# Side-chain changes in a minibinder against a plant oxidoreductase

Target, an NADP-dependent oxidoreductase domain-containing protein from Mesangiospermae: MAMMMELNNGLKMPIMGLGVWRMEGKSIRDLILNAIKIGYRHFDCAADYKNEAEVGEALAEAFQTGLVKREDLFVTTKLWNSDHGHVVEACKDSLKKLQLEYLDLYLVHFPIATKHTGVGATASALDQDGVLEIDTTISLETTWHAMEDLVSMGLVRSIGISNYDIFLTRDCLAYSKVKPAVNQVETHPYFQRDSLVKFCQKHGICVTAHTPLGGAAANTEWFGSVSCLDDPVLKVR

Starting minibinder, 70 residues: MSLPIFANLDVEVEDDDDDERYRAATGIARNLDTGTTIKLTLDGANLDLVEALEASFEIGQEVIEELRKR

Predicted starting complex, target first:
Amino acid sequence: MAMMMELNNGLKMPIMGLGVWRMEGKSIRDLILNAIKIGYRHFDCAADYKNEAEVGEALAEAFQTGLVKREDLFVTTKLWNSDHGHVVEACKDSLKKLQLEYLDLYLVHFPIATKHTGVGATASALDQDGVLEIDTTISLETTWHAMEDLVSMGLVRSIGISNYDIFLTRDCLAYSKVKPAVNQVETHPYFQRDSLVKFCQKHGICVTAHTPLGGAAANTEWFGSVSCLDDPVLKVR
Amino acid sequence: MSLPIFANLDVEVEDDDDDERYRAATGIARNLDTGTTIKLTLDGANLDLVEALEASFEIGQEVIEELRKR
Repeated sequence: MAMMMELNNGLKMPIMGLGVWRMEGKSIRDLILNAIKIGYRHFDCAADYKNEAEVGEALAEAFQTGLVKREDLFVTTKLWNSDHGHVVEACKDSLKKLQLEYLDLYLVHFPIATKHTGVGATASALDQDGVLEIDTTISLETTWHAMEDLVSMGLVRSIGISNYDIFLTRDCLAYSKVKPAVNQVETHPYFQRDSLVKFCQKHGICVTAHTPLGGAAANTEWFGSVSCLDDPVLKVR
Repeated sequence: MSLPIFANLDVEVEDDDDDERYRAATGIARNLDTGTTIKLTLDGANLDLVEALEASFEIGQEVIEELRKR
């Protein structure tokens, strides 16, 4: 039975999610189907992982065989940087690939709009100086209002942000009509993030973390100042 | 009441060409009121896919439950 938390819109999210970012093109079916059989109920996808179609095929098989019902799964995916000006189109592309009629959670993956490269082509174009080609004509506010439209259209149940710092999160609260339900922090949670996490919690934003398996050396550095591993349960490996 | 940072599991396929082996990490959760941070690193070398998913699920549940008590 999945442990759940309540988002700021009253919807519930399984606390434990399975990230699929390193499984592109490989055994996604086996990963998803076995995870469902074991008890996973939250899948954390993204357009940039380039595997939404494979995840979608596995989910469709799970539904068709009666392994799980759609309402019992929580599916997250994310808007890529190059699609900040094409939110509705990008969301529909993700829904098509995932073979879903709605997402449980849709996130702005990074707070940076880059040059559009065609929906589904999630690329990072560089300019003539080798610098990421940022689209300065698209504000985060513009992107967020398009995210809010997805809720009104019934395409997503909840919307959120990812990799926003405290200043960007504050601005989002100021211009939002629908508050972000989640801020997913992927790498550096506890320096500035202590203030960020407390700020988000004060304003009803769930803070989630993503810690890749292969990041032990980097994780040691930014966890080294936090006392966390004297519990016997945590010492089991 | 503070909400913990949820555990997020990434499964990594090892580069052993003879055998697909997995490690899993369930991630990190923190109670900001107490400062308690729980990091879980699953040493899953030589696990098959099902074993890695099961181990990560069970340990992740234990970590989340322990964090709620703290």

The binder's first strand paired with the target strand at Gly17 and Gly19, while its helix lay across target Leu31, Ile38 and Tyr40. All structures and binding outcomes were computed, and none was confirmed by measurement. Each variant was compared with the baseline, the best design up to that point.

## Asn8Tyr and Ile28Thr

Against the target, the Asn8Tyr and Ile28Thr variant was predicted to perform on par with the starting design, which remained the baseline. On the first strand, Tyr8 traded asparagine's hydrogen bond to target Asp44 for packing against Gly17, His42 and Thr208. Binder position 28 stayed peripheral. The pose shifted and lost a backbone bond to target Gly19, possibly offsetting the new packing.

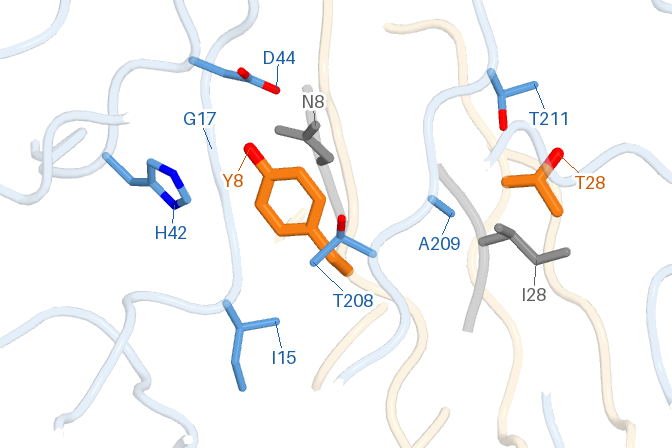
Asn8Tyr and Ile28Thr near target His42, Asp44 and Thr208, with old side chains gray, new ones orange and target residues blue. These views use one predicted model apiece and draw its polar contacts as dashes; the discussion ignores those that don't recur across predictions.

## Met1Glu, Ile28Thr and Leu32Asn

With Met1Glu, Ile28Thr and Leu32Asn, the binder ranked above the baseline in predicted binding, and all three were kept. Loop residue Leu32 had rested on target Val197, Lys198 and Gln201. Asn32 instead met Met5 and hydrogen-bonded to Gln201 and the Val207 backbone, a role suited to a small amide. Binder Thr28 settled against target Ala209, and Glu1 grazed Met4. Individual contributions were not separated here.

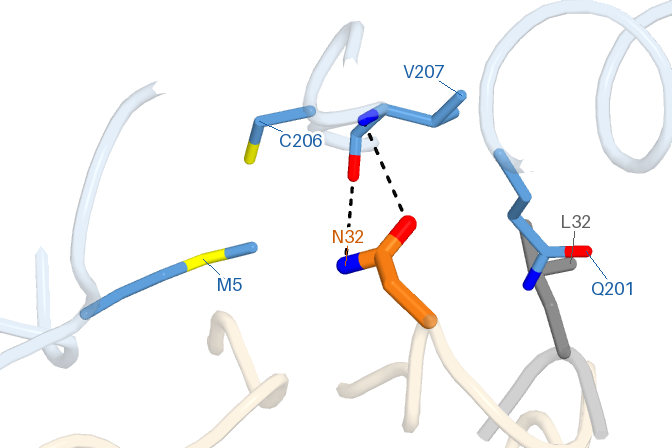
Leu32Asn with target Met5, Gln201, Cys206 and Val207.

## Glu20Asp

Glu20Asp was evaluated next and was predicted to bind about as tightly as the baseline, which stood. The shorter loop side chain lost its hydrogen bond to target Ser27. In the shifted pose, the binder's N-terminus lost contacts while Asn8 bonded to target Asp44, perhaps in compensation.

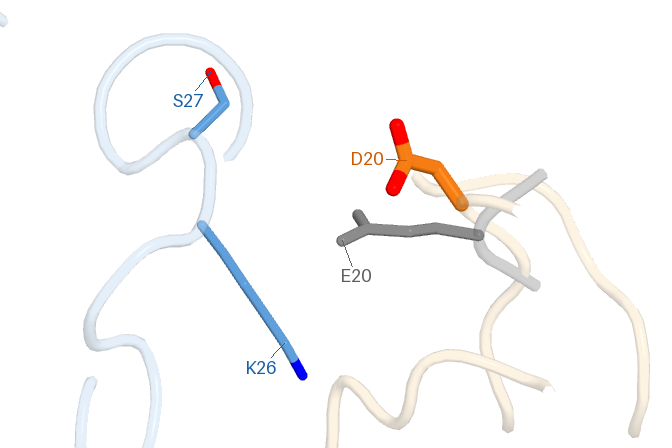
Glu20Asp beside target Lys26 and Ser27.

## Gly27Met, Glu54Tyr and Phe57Pro

Modeling suggested that Gly27Met, Glu54Tyr and Phe57Pro greatly loosened binding, and they were dropped. The variant could not be placed reliably. Previously, binder Gly27 had skimmed target Thr211, Glu54 had touched Ile38, and Phe57 had covered Met16, Ile38, Gly39 and Tyr40. Proline removed that ring and may have disrupted the helix, though it was not tested alone.

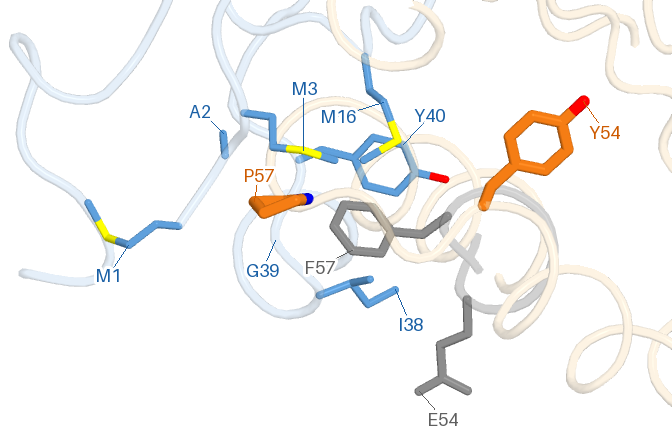
Phe57Pro and Glu54Tyr laid onto the earlier pose, near target Met16, Ile38 and Tyr40.

## Asn8Tyr, Ala24Lys and Arg30Val

Introducing Asn8Tyr, Ala24Lys and Arg30Val improved predicted binding and set a new baseline. Binder Tyr8 gave up a hydrogen bond to the target Ala209 backbone and lay against Gly19, Asp44 and His210. On the second strand, Val30 kept target Val207 and exchanged Val197 for Ala209, a nonpolar patch that plausibly suited valine better than arginine. Binder Lys24 made no lasting contact. Tyr8 had also appeared in a neutral variant, so its own role remained uncertain.

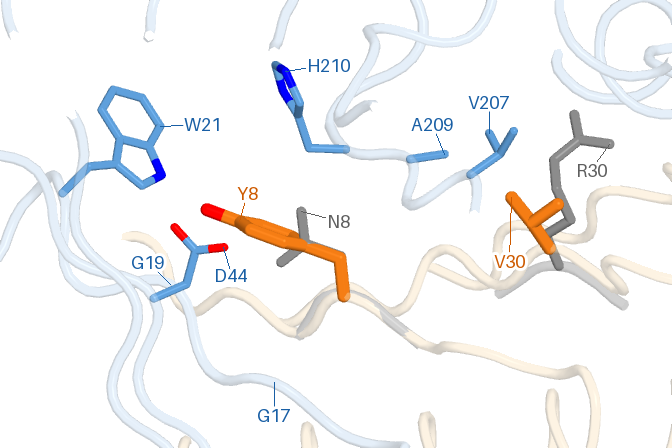
Asn8Tyr and Arg30Val with target Gly19, Asp44, Val207, Ala209 and His210.

## Ser56Ala

The Ser56Ala variant was predicted to perform better than the baseline and replaced it. Both side chains only brushed target Tyr40, so direct contacts did not explain the gain. Alanine may have steadied the binder helix. Elsewhere, binder Phe6 reached target Met16, while Glu12 lost its salt bridge to target Arg22.

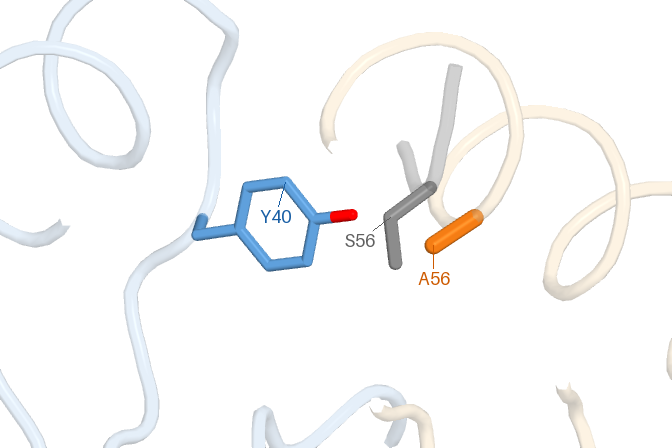
Ser56Ala beside target Tyr40.

## Asn32Leu

With Asn32Leu, the binder ranked far below the baseline in predicted binding, so asparagine stayed. Leucine still touched target Val207 but lost Met5, Cys206 and both hydrogen bonds, and the pose moved. This lone reversion suggested that Asn32 anchored its loop and had contributed to the earlier gain.

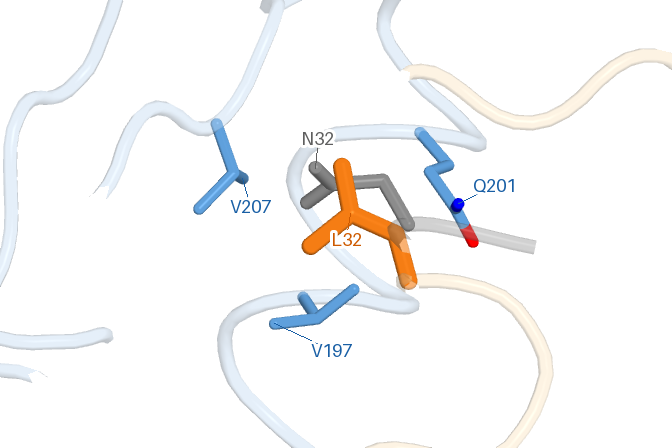
Asn32Leu with target Val197, Gln201 and Val207.

## Glu12Arg, Glu20Asp and Leu49Trp

Glu12Arg, Glu20Asp and Leu49Trp together gave a much looser predicted binder and were discarded. Binder Arg12 now leaned on target Trp21 and Leu213, while Asp20 no longer approached the like charge of target Asp30. On the helix, Trp49 added target Lys26 and Asn34 to leucine's partners, Asp30 and Leu31. However, the pose shifted and binder Phe6, Val30 and Asn32 lost packing, suggesting that added bulk displaced useful contacts.

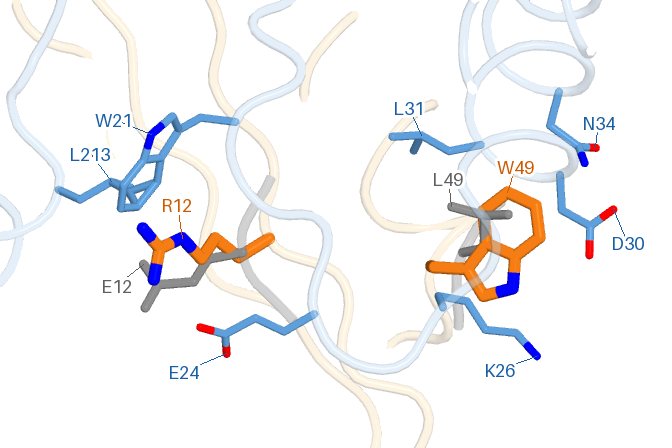
Leu49Trp and Glu12Arg with target Trp21, Lys26, Asp30, Leu31 and Leu213.

## Leu9Met, Asp33Glu and Lys39Arg

The modeled complex suggested that Leu9Met, Asp33Glu and Lys39Arg left binding about the same, and none was kept. Binder Met9 preserved the strand pairing and added packing against target Gly17 and Leu18. Binder Glu33 lost a hydrogen bond to target Gln201, and Arg39 moved from target Thr211 to Pro189. Gains and losses may have canceled.

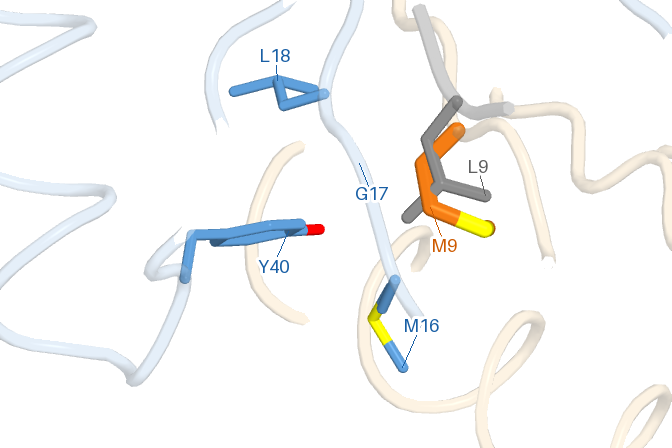
Leu9Met with target Met16, Gly17, Leu18 and Tyr40.

## Ser2Leu and Thr37Ile

Introducing Ser2Leu and Thr37Ile improved computed binding, and both were carried forward. Binder Ser2 had hydrogen-bonded to the target Glu6 backbone, whereas Leu2 nestled against Met4 and Lys12, whose long side chains offer nonpolar surface. Binder Glu1 gained backbone bonds to target Ala2 and Met4. Position 37 still only grazed target Thr187, making the N-terminus the likelier, though unproven, source.

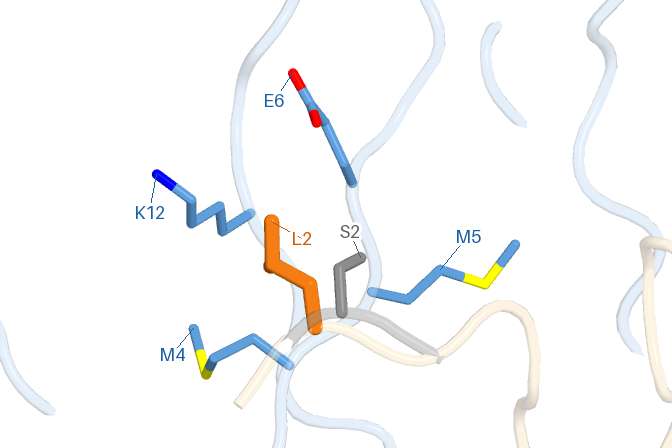
Ser2Leu with target Met4, Glu6 and Lys12.

## Phe6Ser, Asn32Trp and Phe57His

The Phe6Ser, Asn32Trp and Phe57His variant was predicted to perform far worse than the baseline and was dropped. Binder Phe6 had spanned target Met13, Ile15, Met16, Gly17, His42 and Thr208; serine reached only Thr208. Binder Trp32 retained both hydrogen bonds but left target Met5 and Cys206 for a patch including Phe191 and Val197. His57 lost target Gly39, and the pose shifted. Emptying the largely nonpolar pocket around Phe6 was a plausible cause, although no change was isolated.

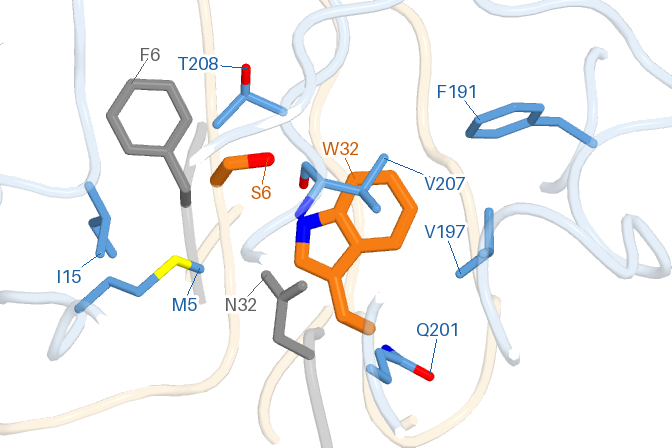
Asn32Trp and Phe6Ser with target Ile15, Phe191, Val207 and Thr208.

## Lys39Glu and Leu42Phe

With Lys39Glu and Leu42Phe, both on the third strand, predicted binding ranked below the baseline, which was retained. Binder Glu39 added a hydrogen bond to its existing target partner, Thr211. Phe42 met target Lys235, whereas leucine had skimmed Arg237. Binder Glu1 lost its bond to target Ala2, but the contacts did not clearly explain the decline.

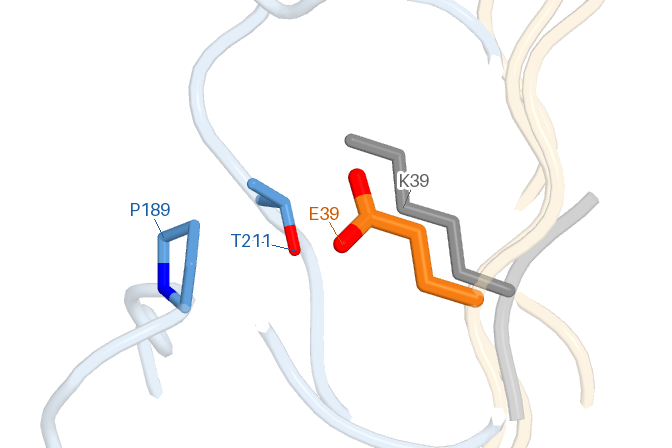
Lys39Glu with target Pro189 and Thr211.

## Val11Ile and Asp16Glu

Val11Ile and Asp16Glu gave a binder predicted to be about as tight as the baseline, and neither was adopted. Binder position 11 remained at the fringe of target Met23 and Leu31, and loop position 16 had no stable partner either way. These conservative changes probably had little to disturb.

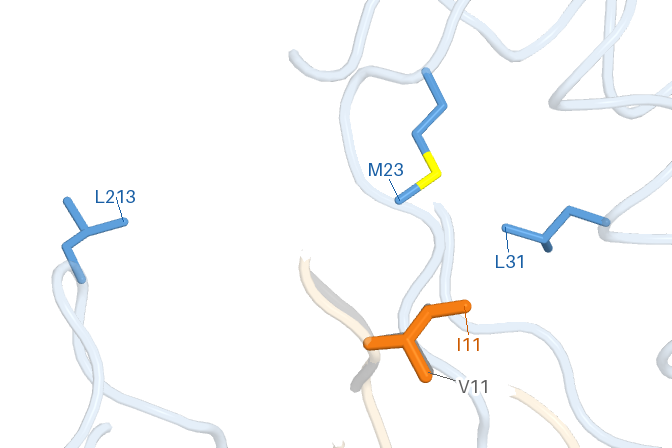
Val11Ile near target Met23, Leu31 and Leu213.

## Asp16Glu, Tyr22Phe and Lys39Glu

The model suggested that Asp16Glu, Tyr22Phe and Lys39Glu did not appreciably change binding, so the baseline stood. Binder Glu16 stayed unengaged, Phe22 lay against target Met23 where tyrosine had grazed Leu31, and Glu39 again bonded to target Thr211. This hinted that Leu42Phe had driven the earlier decline, unless Phe22 masked a cost here.

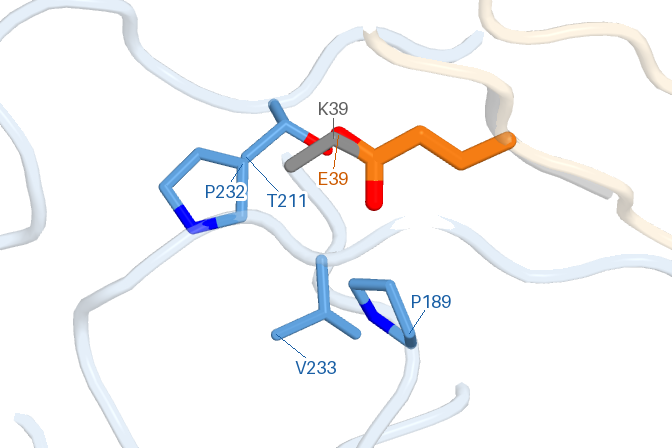
Lys39Glu with target Pro189, Thr211, Pro232 and Val233.

## Asn32Ile

Introducing Asn32Ile brought a large decline in predicted binding, and it was rejected. Isoleucine rested on target Val197 and Gln201, losing Met5, Cys206 and both hydrogen bonds as the pose shifted. As with leucine, aliphatic packing apparently could not replace asparagine's interactions.

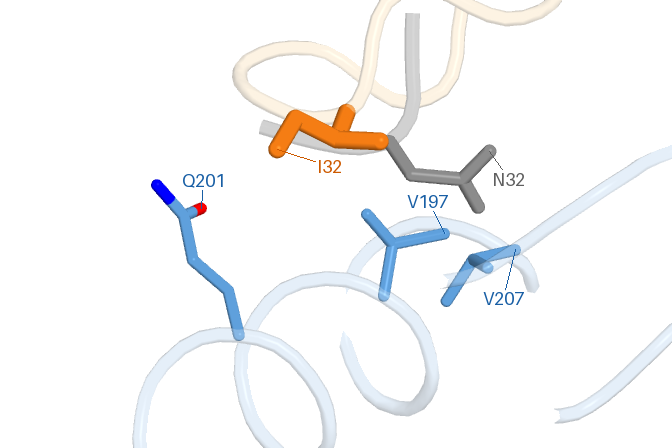
Asn32Ile with target Val197, Gln201 and Val207.

## The resulting design

The best design carried Met1Glu, Ser2Leu, Asn8Tyr, Ala24Lys, Ile28Thr, Arg30Val, Leu32Asn, Thr37Ile and Ser56Ala. It was predicted to bind far better than the start, with a confidently modeled interface.

Final sequence: ELLPIFAYLDVEVEDDDDDERYRKATGTAVNNDTGTIIKLTLDGANLDLVEALEAAFEIGQEVIEELRKR

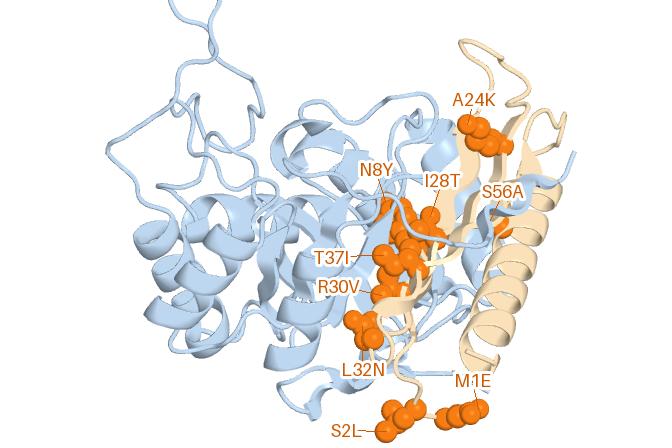
The final complex, with the target pale blue, the binder pale orange and changed side chains as orange spheres.

The predictions favored a binder whose first strand paired with target Ile15, Gly17 and Gly19, with aromatic Phe6 filling the adjoining pocket. On the helix, nonpolar Leu53 and Phe57 covered target Ile38 and Tyr40, and alanine was preferred to serine at 56. The clearest preference was for Asn32, hydrogen-bonded to target Gln201 and Val207. Binder Leu2, Tyr8, Thr28 and Val30 supplied packing but were favored only in combinations.

The predictions argued against leucine or isoleucine at 32. Less certainly, because the changes came in groups, they also disfavored replacing Phe6 or Phe57 and adding bulk at binder positions 12, 42 or 49.